Engineer: The target is urease subunit gamma: MNLTPREKDKLLISMAAMVARRRLERGVKLNYPEAIALISDFVVEGARDGRPVAELMEAGAHVIGRSQVMEGVAEMIHDVQVEATFPDGTKLVTVHEPIR

The starting nanobody, numbered sequentially along its chain, is: QLQLQESGPGLVKPSETLSLTCTVSGGSILFGFLPAGWIRQPPGKGLEWIGHIILFSIRTYNPSLENRVTISVDTSKNQFSLKLSSVTAADTAVYYCARGRGFDPDDYHRGQGTLVTVSS

Predicted structure:
Amino acid sequence: MNLTPREKDKLLISMAAMVARRRLERGVKLNYPEAIALISDFVVEGARDGRPVAELMEAGAHVIGRSQVMEGVAEMIHDVQVEATFPDGTKLVTVHEPIR
Amino acid sequence: QLQLQESGPGLVKPSETLSLTCTVSGGSILFGFLPAGWIRQPPGKGLEWIGHIILFSIRTYNPSLENRVTISVDTSKNQFSLKLSSVTAADTAVYYCARGRGFDPDDYHRGQGTLVTVSS
Repeated sequence: MNLTPREKDKLLISMAAMVARRRLERGVKLNYPEAIALISDFVVEGARDGRPVAELMEAGAHVIGRSQVMEGVAEMIHDVQVEATFPDGTKLVTVHEPIR
Repeated sequence: QLQLQESGPGLVKPSETLSLTCTVSGGSILFGFLPAGWIRQPPGKGLEWIGHIILFSIRTYNPSLENRVTISVDTSKNQFSLKLSSVTAADTAVYYCARGRGFDPDDYHRGQGTLVTVSS
């Protein structure tokens, strides 16, 4: 099976998010790329499910909290912009202050 | 050995779009989770982070610039780029492209830098 670069990108996000979730379940605080992966995967999967952009922008800020990440990670992530494919096309979803 | 080289116009008129390209040689532009991005240094000031892209689809930008900045990747040319719209004299700076070297976001390799002057 030959995947496009965009399809490979989505698989990498999904795999990283699975690893990050398993670490979170063991009580490990997430580092920067793990936090980004979880937030981004939430947006990508929500878009695939057809959830509206406005809903994903709001809900994306509740995926992980400050207590679930390593010190300093929340402050490094001001906004995360995710290009995601919805049933009606590709759109940009911005999650503001995603770790609160 | 991986090398990063900035290219683009050295002079941009106010209100226009600053456009720079970073050409990657000695390695693949496919960065995995290692960020690729841009920093700048205005004359007489410290380094200012502009933003970065992870993979093709995840972007984070400096909040002070986020409405004017776009970072994109062209894998066919092994390049990534910066567009900064509606520039003013305050955007005059040396611009560097950068690539993360590990999982520490403060640990990066940067290019030689290119001066962009915003002037009439």

Analyst: Every structure and binding effect here is predicted by computation, and none is measured in a laboratory.

Engineer: The first step is Pro105→Phe in the binder's CDR3, where proline rests against target Met76. I only have budget for predicted improvements. Does it qualify?

Analyst: It doesn't; predicted binding is about flat, so proline stays. Phenylalanine also meets Met76, and its larger ring appears to add little.

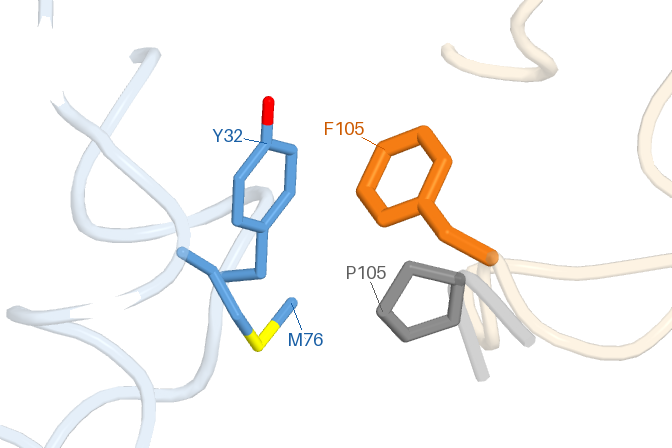
Pro105→Phe, with the old side chain gray, the new one orange, and target Tyr32 and Met76 blue. These views use one predicted model apiece and draw its polar contacts as dashes; the description keeps to bonds found in a majority of the models.

Engineer: Binder Phe33, in CDR1, sits against target helix residues Leu12, Ile13, Ala16 and Ala37. Would swapping the running best for the Phe33→Tyr variant improve our hit?

Analyst: No, a predicted setback. The variant has no reliable placement, but a hydroxyl plausibly suits this nonpolar patch poorly.

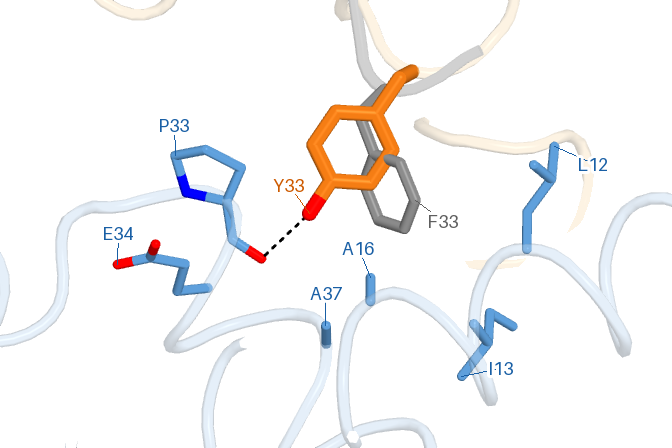
Phe33→Tyr with target Leu12, Ile13, Ala16 and Ala37.

Engineer: In CDR2, Ile58 contacts target Ile13, Ile36 and Ser40. Is Ile58→Leu expected to keep, gain or lose binding?

Analyst: It is expected to lose binding. Its pose is uncertain, but since both side chains are nonpolar and equal in size, branching may matter here.

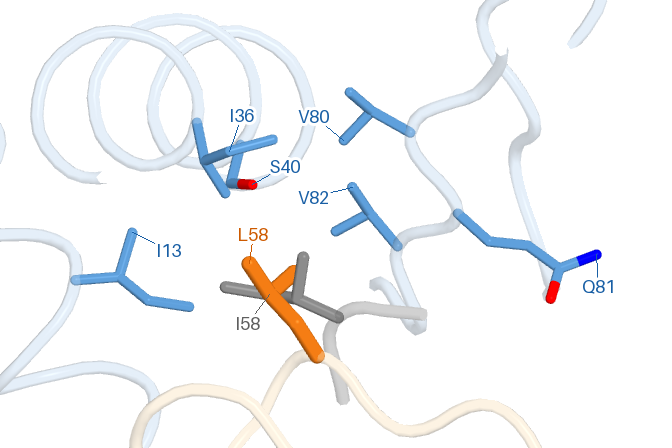
Ile58→Leu with target Ile13, Ile36 and Ser40.

Engineer: CDR3's Phe103 lies against target Pro33. Where does Phe103→Asp land relative to the running best?

Analyst: Above it in the predictions, so Asp103 carries forward. It grazes target Asn31, while binder His52 gains packing against target Tyr32. A small polar group may suit the spot beside that loop asparagine better than a ring.

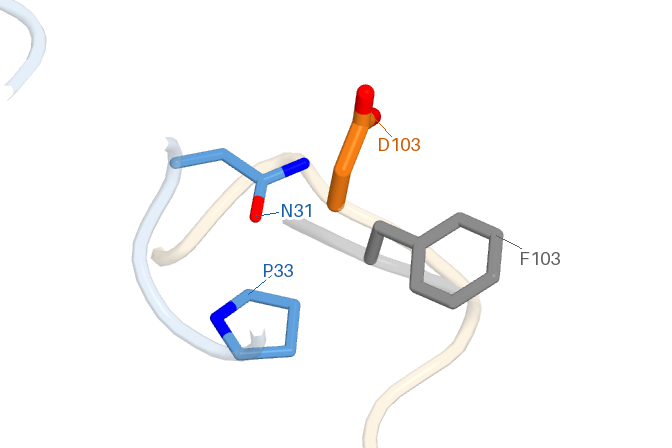
Phe103→Asp with target Asn31 and Pro33.

Engineer: CDR2's Phe56 covers target Pro5, Arg6 and Asp9, with a backbone hydrogen bond to Asp9. Any predicted binding penalty from Phe56→Leu?

Analyst: None; it's a predicted bonus, and Leu56 joins the running best. Those contacts all persist, though binder His52 loses its new packing. Leucine may fit this helix more easily, but the contacts don't explain the gain.

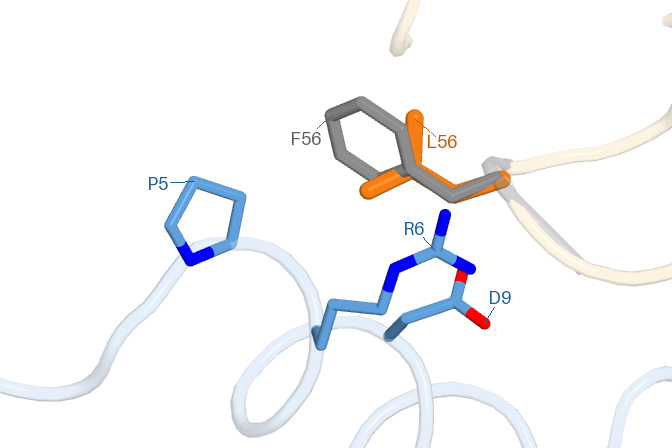
Phe56→Leu with target Pro5, Arg6 and Asp9.

Engineer: Its neighbour Leu55 touches target Asp9, Leu12 and Ile13. Does Leu55→Arg earn a place in my budget?

Analyst: It doesn't; modelled binding goes down. Arginine forms a salt bridge with Asp9 but gives up Leu12 and Ile13, suggesting that the nonpolar packing is worth more than the charge pair.

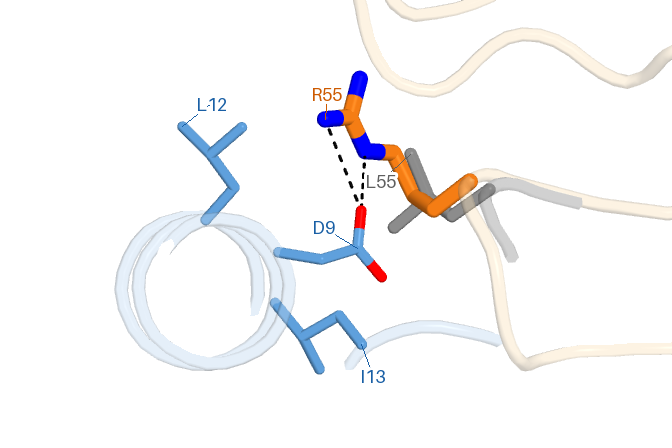
Leu55→Arg with target Asp9, Leu12 and Ile13.

Engineer: Thr60, in CDR2, only brushes target Tyr32, Asp79 and Val80. Would moving to Thr60→His improve our hit?

Analyst: No, a large predicted setback. No dependable pose emerges, so it is only an inference that the ring is too bulky or polar for this space.

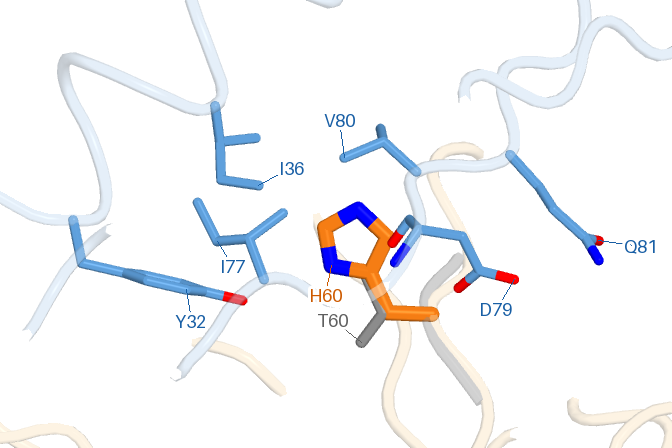
Thr60→His laid onto the earlier design's pose, with target Tyr32, Ile36, Asp79 and Val80.

Engineer: The next step pairs Thr60→Val with Tyr61→Met, where the tyrosine leans on Gln81 in a target strand. Is the pair likely to keep, gain or lose predicted binding?

Analyst: It is predicted to gain a great deal, and both replacements carry forward. Val60 lightly touches target Tyr32, Ile36, Met76, Ile77, Asp79 and Val80. Met61 keeps Gln81 and adds a backbone-to-backbone hydrogen bond with Asp79. Binder Glu66 and Asp103 settle against target Asp79 and Asn31 respectively, while binder Arg59 loses its salt bridge to target Glu83. Better nonpolar fit and longer strand pairing could both contribute; neither replacement can take the credit alone.

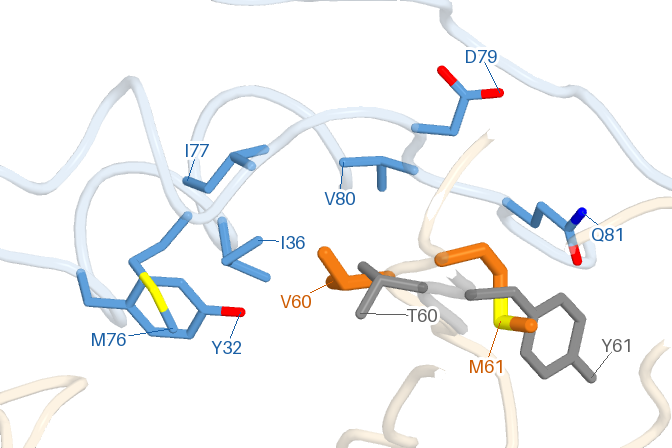
Thr60→Val and Tyr61→Met with target Tyr32, Ile36, Asp79, Val80 and Gln81.

Engineer: Binder Phe33 now spans target Leu12, Ile13, Ala16, Pro33, Ile36 and Ala37. Where does Phe33→Leu land against the running best?

Analyst: Below it, as computed. Only the Pro33 contact survives, so leucine seems too small to bridge these helices.

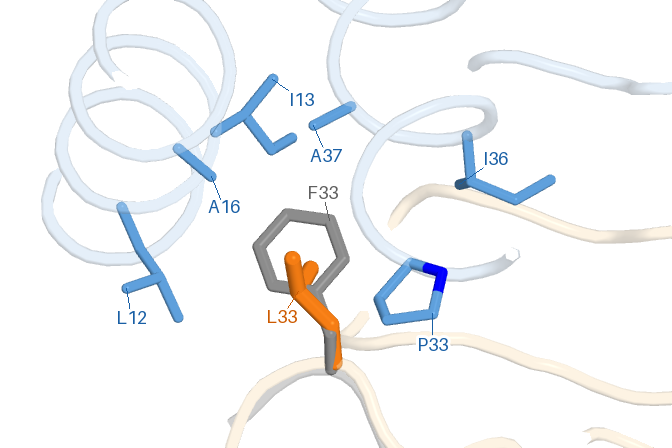
Phe33→Leu with target Leu12, Ile13, Ala16, Pro33, Ile36 and Ala37.

Engineer: Binder Leu56 meets target Pro5 and Asp9, and binder Met61 holds target Asp79 and Gln81. Any predicted penalty from Leu56→Glu together with Met61→Tyr?

Analyst: Yes, a large predicted penalty. Glu56 keeps the backbone bond to Asp9 but loses its packing, while Tyr61 keeps Gln81 but loses the Asp79 bond. Binder Glu66 and Asp103 also lose packing, though His52 regains some. Repulsion from Asp9 and shorter strand pairing are both plausible, and this step can't separate them.

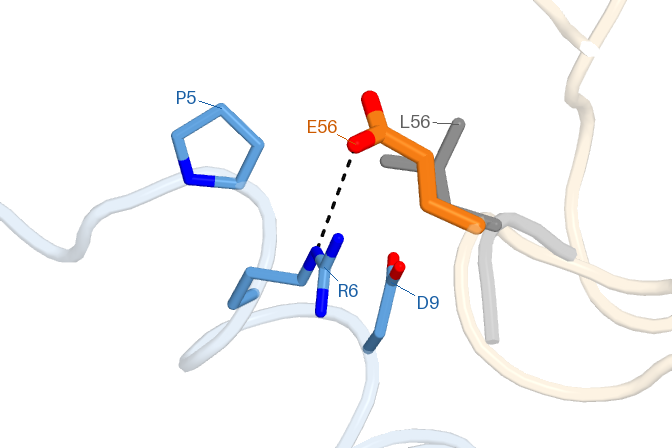
Leu56→Glu with target Pro5, Arg6 and Asp9.

Engineer: CDR2's Arg59 pairs its backbone with that of target Gln81. Does Arg59→Asn qualify for my budget?

Analyst: It doesn't; predicted binding falls sharply. Asparagine keeps the backbone bond and even adds packing against Gln81, while binder Asp103 slips off target Asn31. These contacts don't account for so large a drop.

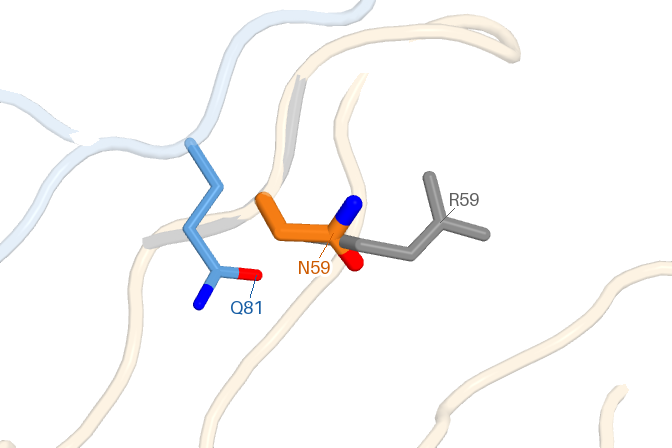
Arg59→Asn with target Gln81.

Engineer: Back to binder Met61, bonded to target Asp79 and resting on Gln81. Would Met61→Glu improve on the running best?

Analyst: No, a major setback in the predictions. The backbone bond remains, but the Gln81 packing goes. Binder Glu66 loses its packing with Asp79, and target Tyr32 trades binder Pro105 for Ile54. Another negative charge near Asp79 is probably unwelcome.

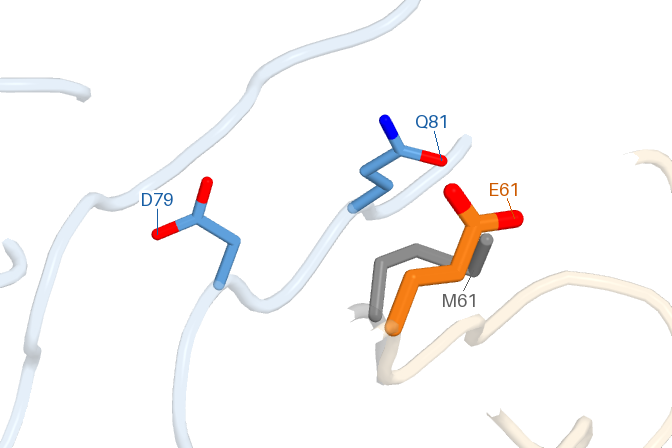
Met61→Glu with target Asp79 and Gln81.

Engineer: Binder Asp103 now touches target Asn31 and Pro33. Should we expect the reversal, Asp103→Phe, to keep, gain or lose binding?

Analyst: Expect it to lose binding. The ring contacts only Pro33, and binder Phe33 loses target Ile36. Again, Asn31 seems to prefer a polar partner.

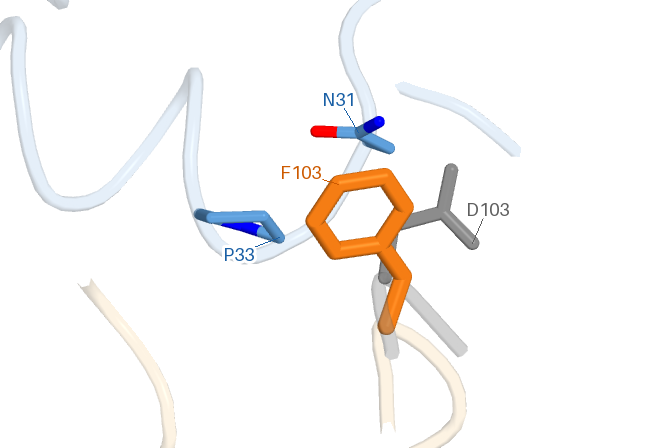
Asp103→Phe with target Asn31 and Pro33.

Engineer: CDR3's Asp106 hardly reaches target Met76. Where does Asp106→Arg land?

Analyst: Above the running best in predicted binding, so Arg106 is kept. Its long side chain lies against Met76. The charge reversal might also suit target Glu71, although no salt bridge is predicted.

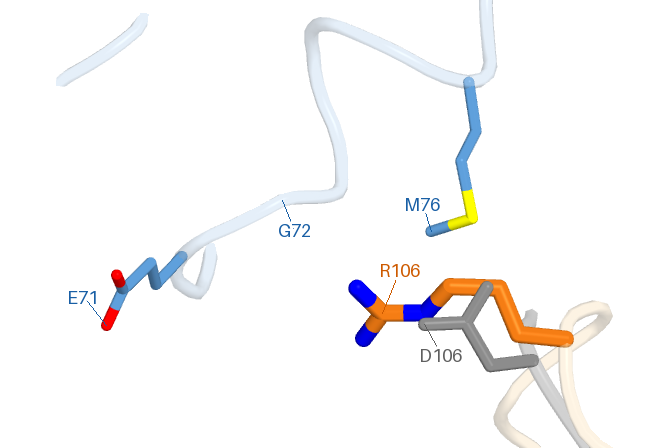
Asp106→Arg with target Glu71, Gly72 and Met76.

Engineer: Binder Pro105 now nestles against target Tyr32 and Met76. Any modelled penalty from Pro105→Leu?

Analyst: Yes, a modelled penalty. Leucine touches both residues too, so the contacts leave it unexplained. Proline may help shape the loop, though phenylalanine is tolerated in the starting design.

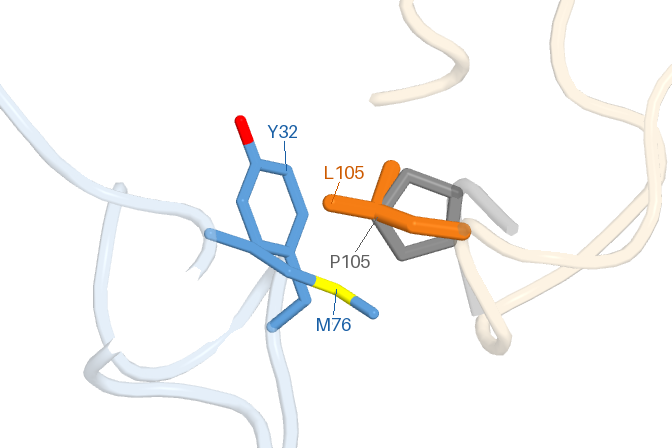
Pro105→Leu with target Tyr32 and Met76.

Engineer: Binder Pro105 and Arg106 share target Met76. Is Pro105→Lys combined with Arg106→Asp worth my budget?

Analyst: It isn't; computed binding drops steeply. Lys105 keeps Met76 but loses target Tyr32, and Asp106 makes no lasting contact. Undoing the arginine probably costs something, but this step doesn't isolate the lysine's share.

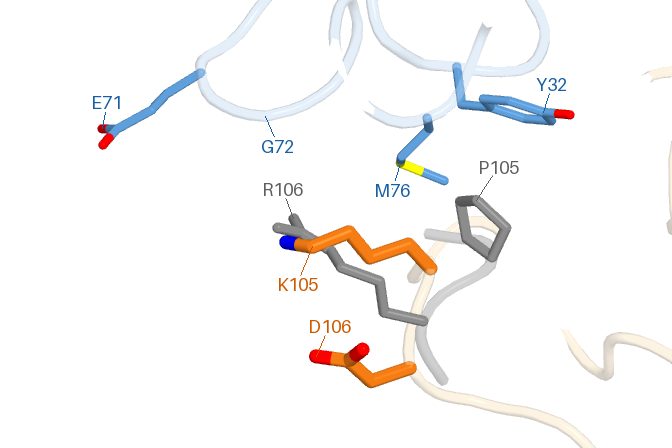
Pro105→Lys and Arg106→Asp with target Tyr32, Glu71, Gly72 and Met76.

Engineer: Binder Val60 skims target Tyr32, Ile36 and Met76 through Asp79, while Pro105 still meets Tyr32 and Met76. Would Val60→Arg plus Pro105→Phe improve our hit?

Analyst: No, a severe predicted setback. Phe105 keeps both contacts, and Arg60 hydrogen-bonds to Tyr32 and the Met76 backbone. Binder Ser57 gains a hydrogen bond to target Asp9, and Arg59 regains its salt bridge. However, binder Met61 loses target Asp79 and Gln81, and framework Pro63 loses target His78. Arginine's bulk may pry the strands apart, though the two replacements aren't separated here.

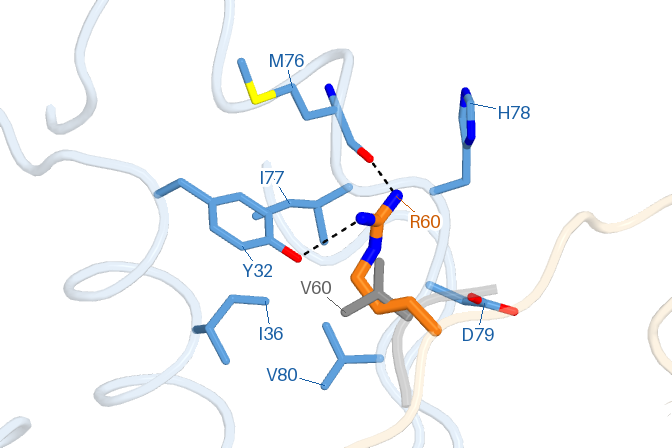
Val60→Arg with target Tyr32, Ile36, Met76, His78 and Asp79.

Engineer: Take binder Pro105→Lys alone, at that same contact with target Tyr32 and Met76. Is it expected to keep, gain or lose binding?

Analyst: It is expected to lose binding. Lysine retains both contacts and adds a hydrogen bond to the Met76 backbone, so the contacts offer no explanation. The loss is milder than with Arg106→Asp alongside, consistent with the arginine helping.

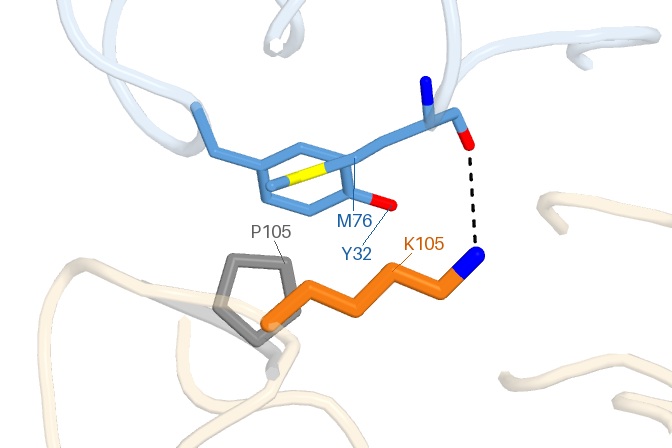
Pro105→Lys with target Tyr32 and Met76.

Engineer: Which design is best overall?

Analyst: The one carrying Phe56→Leu, Thr60→Val, Tyr61→Met, Phe103→Asp and Asp106→Arg. It is predicted to bind far better than the start, with a confidently modelled interface: QLQLQESGPGLVKPSETLSLTCTVSGGSILFGFLPAGWIRQPPGKGLEWIGHIILLSIRVMNPSLENRVTISVDTSKNQFSLKLSSVTAADTAVYYCARGRGDDPRDYHRGQGTLVTVSS

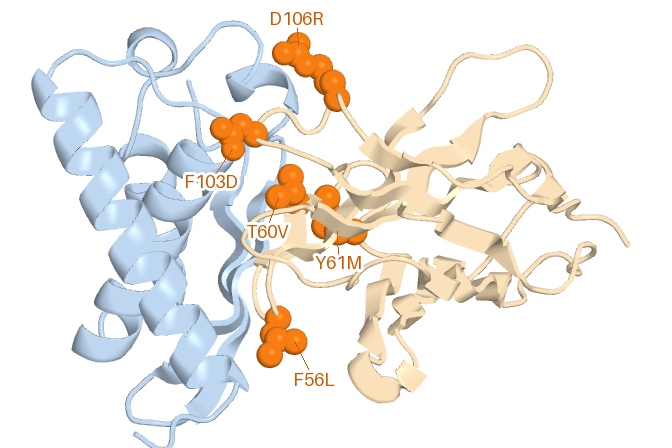
The whole final complex, with the target pale blue, the binder pale orange and side chains that differ from the start as orange spheres.

Engineer: What does this target want from a binder?

Analyst: Against its helices, the predictions favor nonpolar side chains of particular shapes: binder Phe33, Leu55, Leu56 and Ile58. Along its strand, they favor backbone pairing from binder Ser57, Arg59 and Met61 to target Glu83, Gln81 and Asp79, with small Val60 and uncharged Met61 favored as a pair. In CDR3, they favor polar Asp103, which hydrogen-bonds to target Asn31, with Pro105 and long Arg106 against target Met76.

On the binder, the predictions argue against tyrosine or leucine at 33, arginine at 55, leucine at 58, asparagine at 59, bulky polar residues at 60, glutamate at 61, and leucine or lysine at 105. They also discourage giving up existing packing for a new salt bridge or hydrogen bond.